The target is a FeoA family protein from Bifidobacterium, one of a group of small proteins associated with bacterial uptake of ferrous iron. The site combines an exposed strand edge with hydrophobic patches on either side and charged residues around the rim.

Target sequence: MTLRDCPRGVRVVVDDVDLDDRHRFRLREIGLARGVELRVIQRGVFGGRVIAFGDERIALDGGTARAVHVRLARDEAKRNDENGDRNEC

The starting design is a 69-residue minibinder that meets this site with strands, loops and a helix.

Starting sequence: MKKFYLVYGEPEDGVQRFRLYDADKPEEELPRFYIVFNDSDSEKELFELLRLLLKDAGVDPKDVEIKKQ

Computed backbone of the complex, before any changes:
Amino acid sequence: MTLRDCPRGVRVVVDDVDLDDRHRFRLREIGLARGVELRVIQRGVFGGRVIAFGDERIALDGGTARAVHVRLARDEAKRNDENGDRNEC
Amino acid sequence: MKKFYLVYGEPEDGVQRFRLYDADKPEEELPRFYIVFNDSDSEKELFELLRLLLKDAGVDPKDVEIKKQ
Repeated sequence: MTLRDCPRGVRVVVDDVDLDDRHRFRLREIGLARGVELRVIQRGVFGGRVIAFGDERIALDGGTARAVHVRLARDEAKRNDENGDRNEC
Repeated sequence: MKKFYLVYGEPEDGVQRFRLYDADKPEEELPRFYIVFNDSDSEKELFELLRLLLKDAGVDPKDVEIKKQ
């Protein structure tokens, strides 16, 4: 799935940036590259997206959002680390 | 009268950085920074992205004047 398809608030990891080398380099310079964990925090009517990662917020145009491929983060193990729960098993 | 200025400079490799100032005291308030990567030539798309960033920051876009440095 791409950032265009990504629901708001879901933690995802960048899997690939399907753009030419120039655009990919520009995105990498601002911190958006394969392996980065992020969330979509806003969805625009033209397909643009505002994403959050770390303390950063970045807005992307719709064309770029379609080119950034993501997968679900290892969310359950990290987000729902219920150590206190699975303990007694 | 506007409450905030959103100031930007020349694009750097397709990336634009925006600084948000309080219009009444721009010199005394540290700006907030936003990053926009917009590879489209659509002014409407750019303004929507800025609107979304401001909404996330809790700033009403109607209170903001966008200015070029």

Each candidate adds mutations to the parent sequence, meaning the best design so far, and is compared with it. Every structure here, and every gain, loss or tie, is computed rather than measured.

## Candidate 1

V15T + E48Q + L49F changes binder Val15, which touches target Ile30, along with Glu48, which lies against target Gly44 to Phe46, and Leu49, which meets target Gly48, Ala59 and Leu60.

The candidate is predicted to bind worse. Thr15 keeps its partner and Phe49 spreads toward target Val50, but Gln48 makes no lasting contact. Losing the glutamate's hold on the target loop may be the cost.

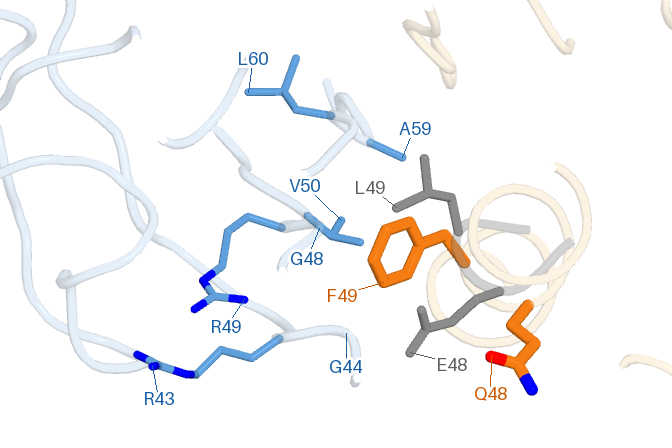
L49F + E48Q near target Gly44, Val50 and Ala59, with old side chains gray, new ones orange and target residues blue. The close-ups each come from a single predicted structure, whose polar contacts are dashed; some don't hold up in repeat predictions, and the text doesn't count them.

## Candidate 2

F4Y + F33M + N38L alters two binder phenylalanines with no stable target contact, plus Asn38, which grazes target Asp61.

This comes out ahead in the prediction and becomes the parent sequence. Leu38 rests against target His23 and makes a backbone hydrogen bond to Asp61, while binder Tyr4 and Met33 make little or no contact.

The binder's edge strand also shifts register: Tyr34 and Val36 take the places of Ile35 and Phe37, and Arg32 pairs with the backbone of target Asp55 and Arg57. Longer strand pairing plausibly helps, though no single mutation can take the credit.

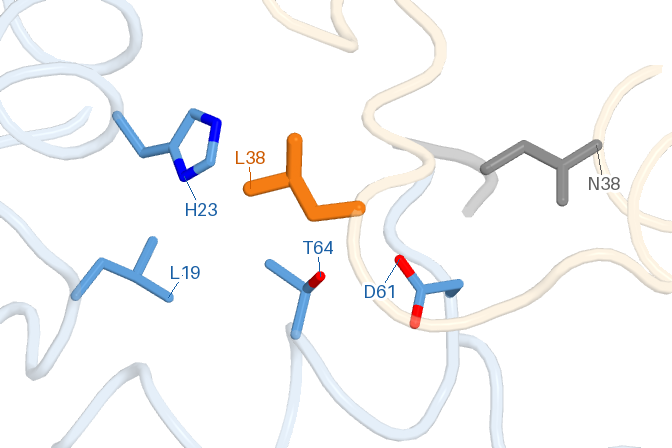
N38L near target His23 and Asp61, with the old binder overlaid on the new pose.

## Candidate 3

L38K + E45K + E48D replaces the binder's new leucine beside target His23 and two glutamates lying on target Phe46. Binder Glu45 also touches target Asp61 and hydrogen-bonds to the Gly62 backbone.

The result is expected to be a much weaker binder. Lys38 preserves the leucine's contacts, but positions 45 and 48 both lose their hydrogen bonds to the target backbone. Those bonds may matter more than relieving the like-charge pairing with target Asp61.

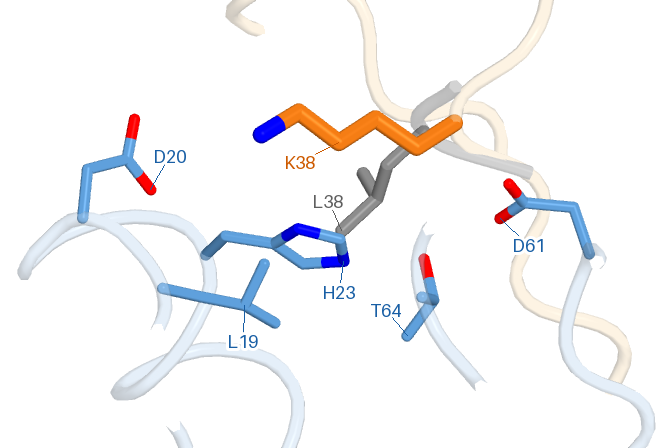
L38K beside target His23 and Asp61.

## Candidate 4

In V36K + D56E, the binder gives up a valine nestled against target Leu27 and Leu60, and an aspartate salt-bridged to target Arg57.

The pair is predicted to be damaging. Lys36 retains the packing and backbone bonds, while Glu56 trades the salt bridge for a hydrogen bond to target Gln42. Either that trade or a charge in a hydrophobic patch could be responsible.

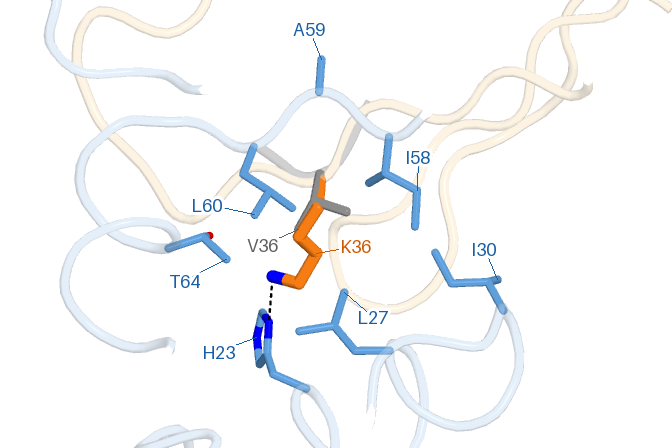
V36K among target His23, Leu27 and Leu60.

## Candidate 5

R32S + I35V + L49E involves binder Arg32, paired with the target strand, Ile35, which brushes target Ala59, and Leu49, which covers target Gly48 and Ala59.

It falls far behind in the prediction. Ser32 loses the backbone pairing, Val35 stays peripheral, and Glu49 hardly reaches the leucine's partners. A carboxylate probably suits that small nonpolar surface poorly.

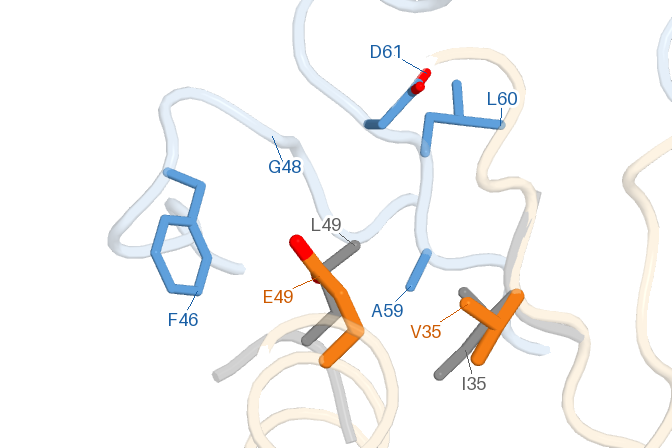
L49E + I35V near target Gly48 and Ala59.

## Candidate 6

K3R + M33F + D39P changes binder Lys3, which has no stable contact, Met33, which skims target Arg57, and Asp39, whose backbone bonds to target Asp61.

This version is predicted to bind worse. Phe33 leans on target Arg57, but Pro39 disengages and neighboring Leu38 loses its hold on target His23 and Asp61. Proline restricts the backbone and lacks an amide hydrogen, so it may distort this loop.

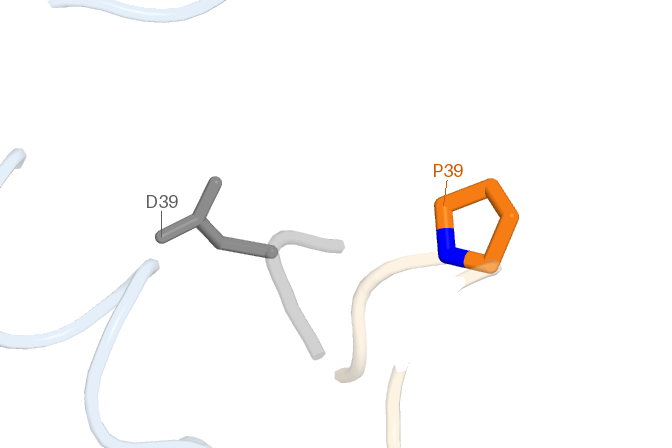
D39P with the old binder overlaid on the new pose and no target residue near enough to draw.

## Candidate 7

E12D + Y34E shortens a binder glutamate salt-bridged to target Arg26 and replaces the tyrosine covering target Ile30 and Ile58.

The combination is predicted to be very damaging. Asp12 keeps the salt bridge, but Glu34 leaves both isoleucines, and backbone pairing with target Asp55 and Arg57 disappears. The ring likely helps seat the strand by covering hydrophobic surface.

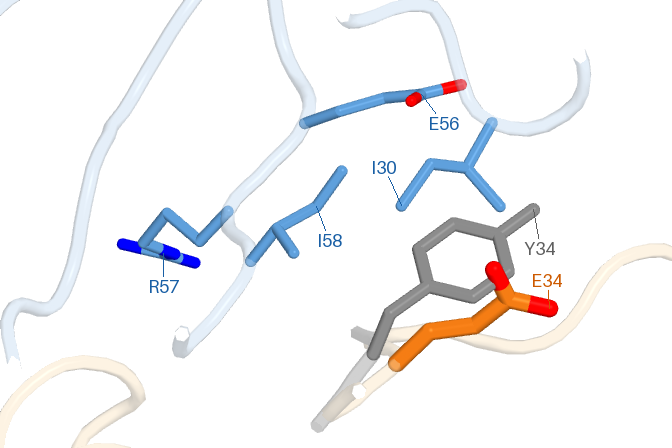
Y34E beside target Ile30 and Ile58.

## Candidate 8

G9T + D41A + K44A affects binder Gly9 and Asp41, neither in stable contact, and Lys44, which rests on target Phe46.

It is expected to be a stronger binder and becomes the parent sequence. Ala41 now touches target Asp61, Ala44 still meets target Phe46, and Thr9 stays off the interface. Binder Asp13 also gains a salt bridge to target Arg26. Removing a negative charge near target Asp61 may help, although that change is not tested alone.

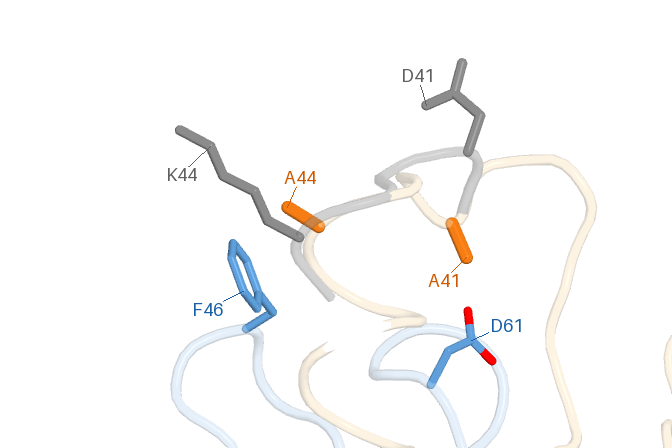
K44A + D41A with target Phe46 and Asp61.

## Candidate 9

V36K + E45K puts lysines in place of binder Val36, which contacts target Leu27, Ile58 and Leu60, and Glu45, which bonds to target Gly62.

The prediction puts it far behind. Lys36 leaves the leucines, forms a salt bridge with target Glu56 and pairs with a different stretch of target backbone. Lys45 loses the glutamate's hydrogen bond. The strand seems to slip, perhaps to give the new charge a partner.

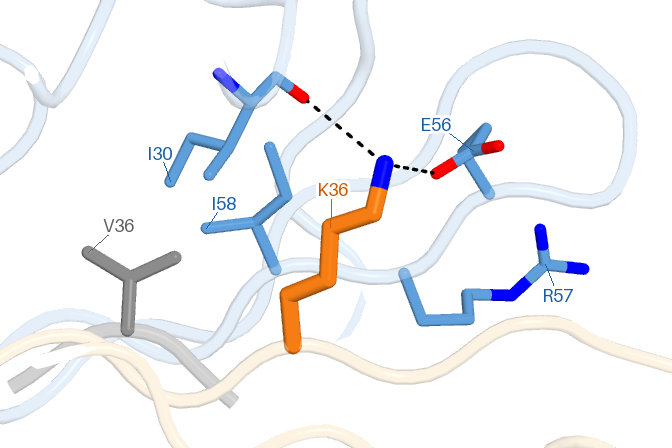
V36K near target Ile30 and Glu56, with the old binder overlaid on the new pose.

## Candidate 10

D13W + Y34F + E45W changes binder Asp13, salt-bridged to target Arg22 and Arg26, Tyr34 on the target isoleucines, and Glu45 beside target Gly62.

This candidate is predicted to bind much worse. Phe34 reproduces the tyrosine's contacts. Both tryptophans still touch the target, but the salt bridges and hydrogen bond of the acids they replace are gone, making them the likelier cause.

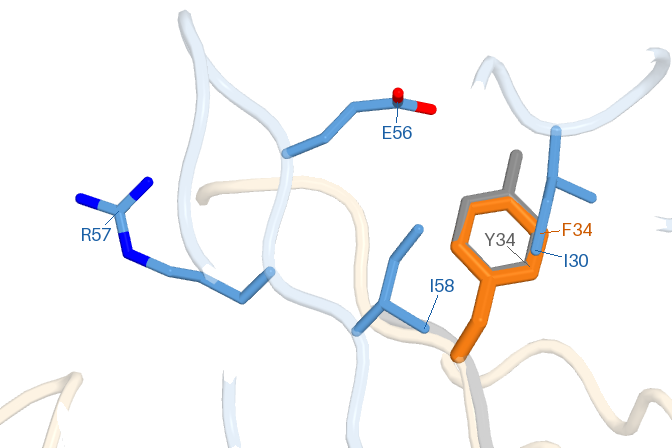
Y34F against target Ile30 and Ile58.

## Candidate 11

E12H + L52M + K55R swaps binder Leu52, which sits on target Gln42 and Val50, along with Glu12 and Lys55, which graze target Arg26 and Gln42 respectively.

The mutations are predicted to be tolerated, with no clear change, and the parent sequence stays. His12 hydrogen-bonds to target Arg26, which loses its salt bridge to binder Asp13. Met52 keeps the leucine's contacts and adds target Arg43 and Gly44. Gains and losses may cancel.

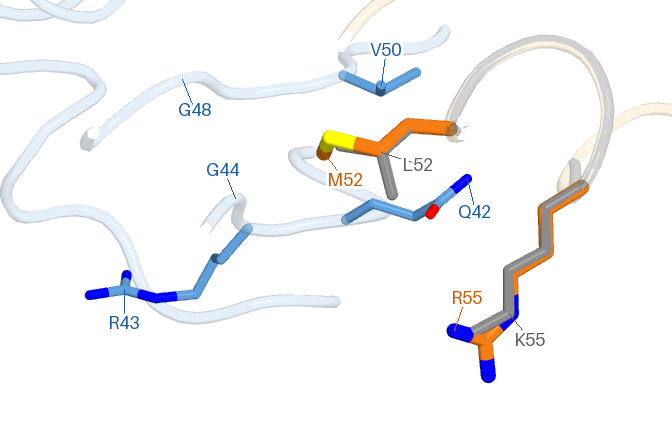
L52M + K55R near target Gln42 and Val50.

## Candidate 12

P31Q + F47A replaces a binder proline just within reach of target Asp55 and Arg57, and a helix phenylalanine with no stable target contact.

The pair is predicted to be advantageous and is carried forward. Gln31 hydrogen-bonds to the backbone of target Asp55, while Ala47 remains off the interface. However, binder Arg32 loses its bonds to target Asp55 and Glu56, so the contacts do not fully explain the gain.

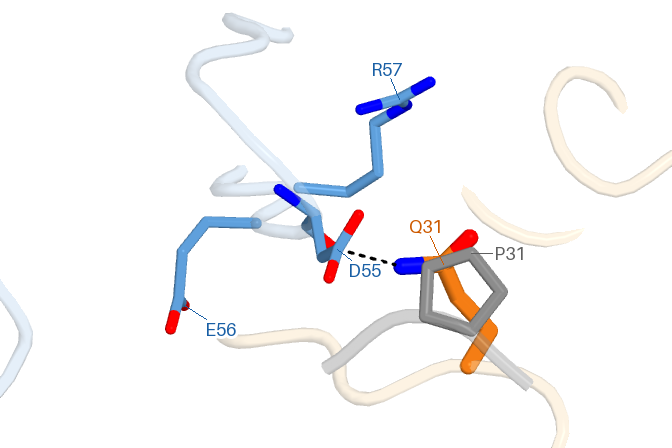
P31Q beside target Asp55, Glu56 and Arg57.

## Candidate 13

R32W + F37S changes binder Arg32, now only lightly engaged with the target strand, and Phe37, which lies against target Asp61.

A much weaker binder is expected. Yet Trp32 pairs with the backbone of target Arg57, and Ser37 hydrogen-bonds to target Asp61. Binder Asp13 loses a salt bridge, but the contacts offer little reason for so large a drop. The phenylalanine might support the binder's own fold.

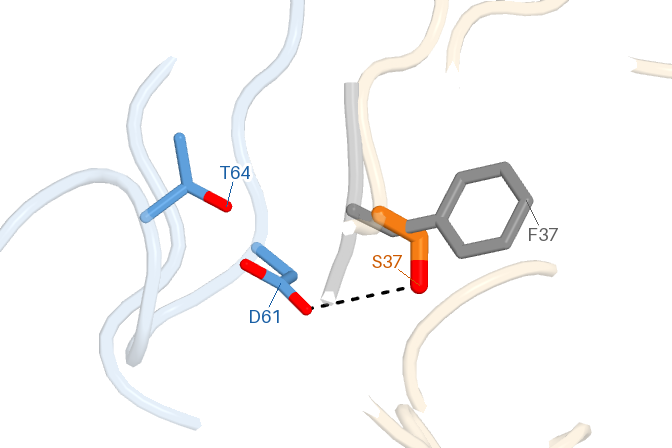
F37S near target Asp61 and Thr64.

## Candidate 14

M33Q + V36N introduces amides at binder Met33, which skims target Arg57, and Val36, which sits on target Leu27 and Leu60.

The candidate comes out far behind in the prediction. Gln33 stays marginal, while Asn36 loses both the leucine packing and the backbone bonds to target Ala59 and Asp61. Asparagine is polar and favors strands less than valine, which could explain both losses.

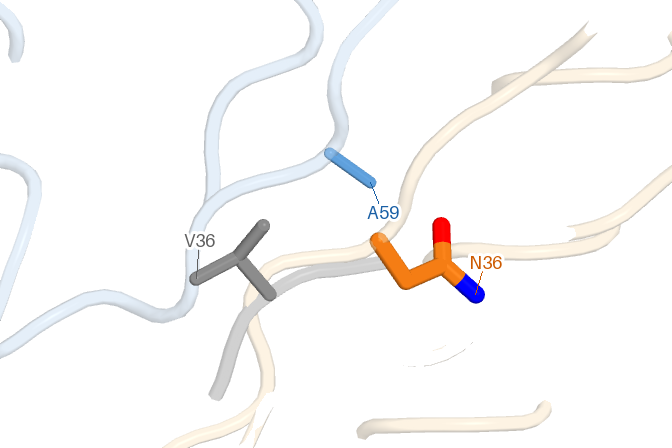
V36N near target Ala59, with the old binder overlaid on the new pose.

## Candidate 15

Y34E + I35M + E45D alters binder Tyr34 on the target isoleucines, Ile35 at the edge of target Ala59, and Glu45, bonded to target Gly62.

It is predicted to bind worse. Glu34 keeps the packing and strand pairing this time, but sits near the like charge of target Glu56. Met35 stays peripheral, and Asp45 only brushes target Phe46, apparently too short to make the glutamate's hydrogen bond.

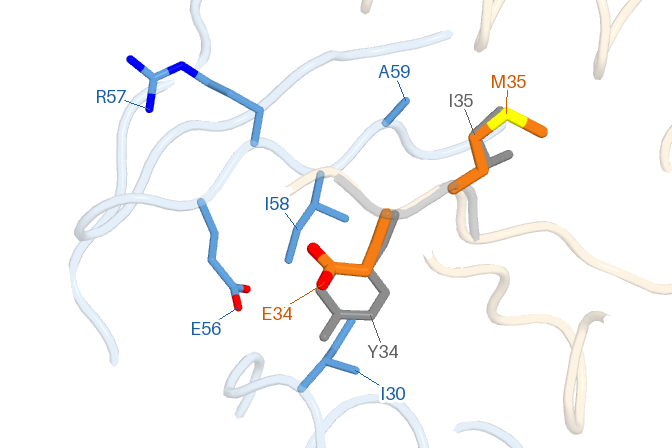
Y34E + I35M near target Ile30, Glu56 and Ile58.

## Candidate 16

Q31D + L38R + L49Y replaces binder Gln31, bonded to target Asp55, Leu38, against target His23 and Gly63, and Leu49, over target Ala59 to Asp61.

The set is predicted to be strongly damaging. Asp31 gains a salt bridge to target Arg57, while Arg38 leaves target His23 for Leu19. Tyr49 remains in contact, but binder Ala41, Ala44 and Glu45 each lose packing, suggesting that the larger ring may displace the helix.

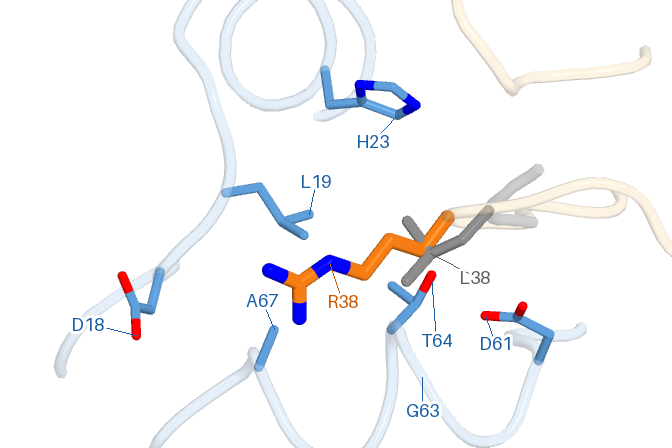
L38R among target Leu19, His23, Gly63 and Thr64.

## The resulting design

Candidate 12 is the overall best and is predicted to bind far better than the start. It carries F4Y + G9T + P31Q + F33M + N38L + D41A + K44A + F47A, and its interface is modelled with confidence.

Final sequence: MKKYYLVYTEPEDGVQRFRLYDADKPEEELQRMYIVFLDSASEAELAELLRLLLKDAGVDPKDVEIKKQ

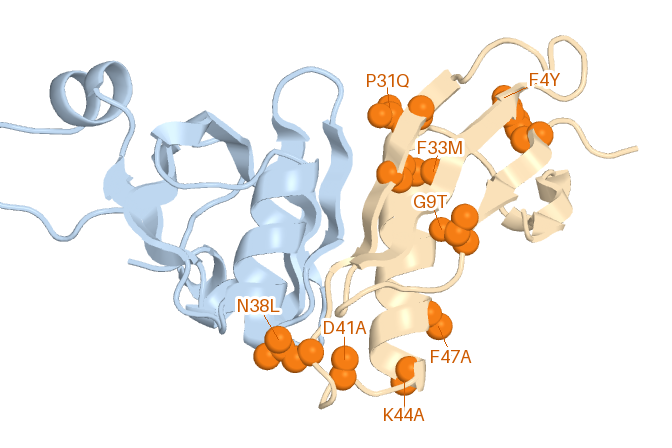
The final complex, with the target pale blue, the binder pale orange and mutated side chains as orange spheres.

## What this target wants

The predictions favor a binder strand paired with the target backbone at Arg57, Ala59 and Asp61. It carries an aromatic residue at position 34 over target Ile30 and Ile58, and a compact hydrophobic one at 36 over target Leu27 and Leu60. Binder Gln31 and Leu38 extend the contact at either end.

On the binder helix, they favor glutamates at 45 and 48, long enough to reach the target backbone at Gly62 and Val45, with leucine at 49, leucine or methionine at 52, and alanines at 41 and 44. Acidic binder residues at 12, 13 and 56 complement the target's arginines around the rim.

Because the mutations come in groups, individual effects remain inferences. Still, the predictions argue against charged or polar residues at binder position 36, glutamate at 34, proline at 39, rings or charge at 49, and replacing Glu45 or Glu48. They tend to reward keeping backbone bonds and hydrophobic packing intact over adding a salt bridge.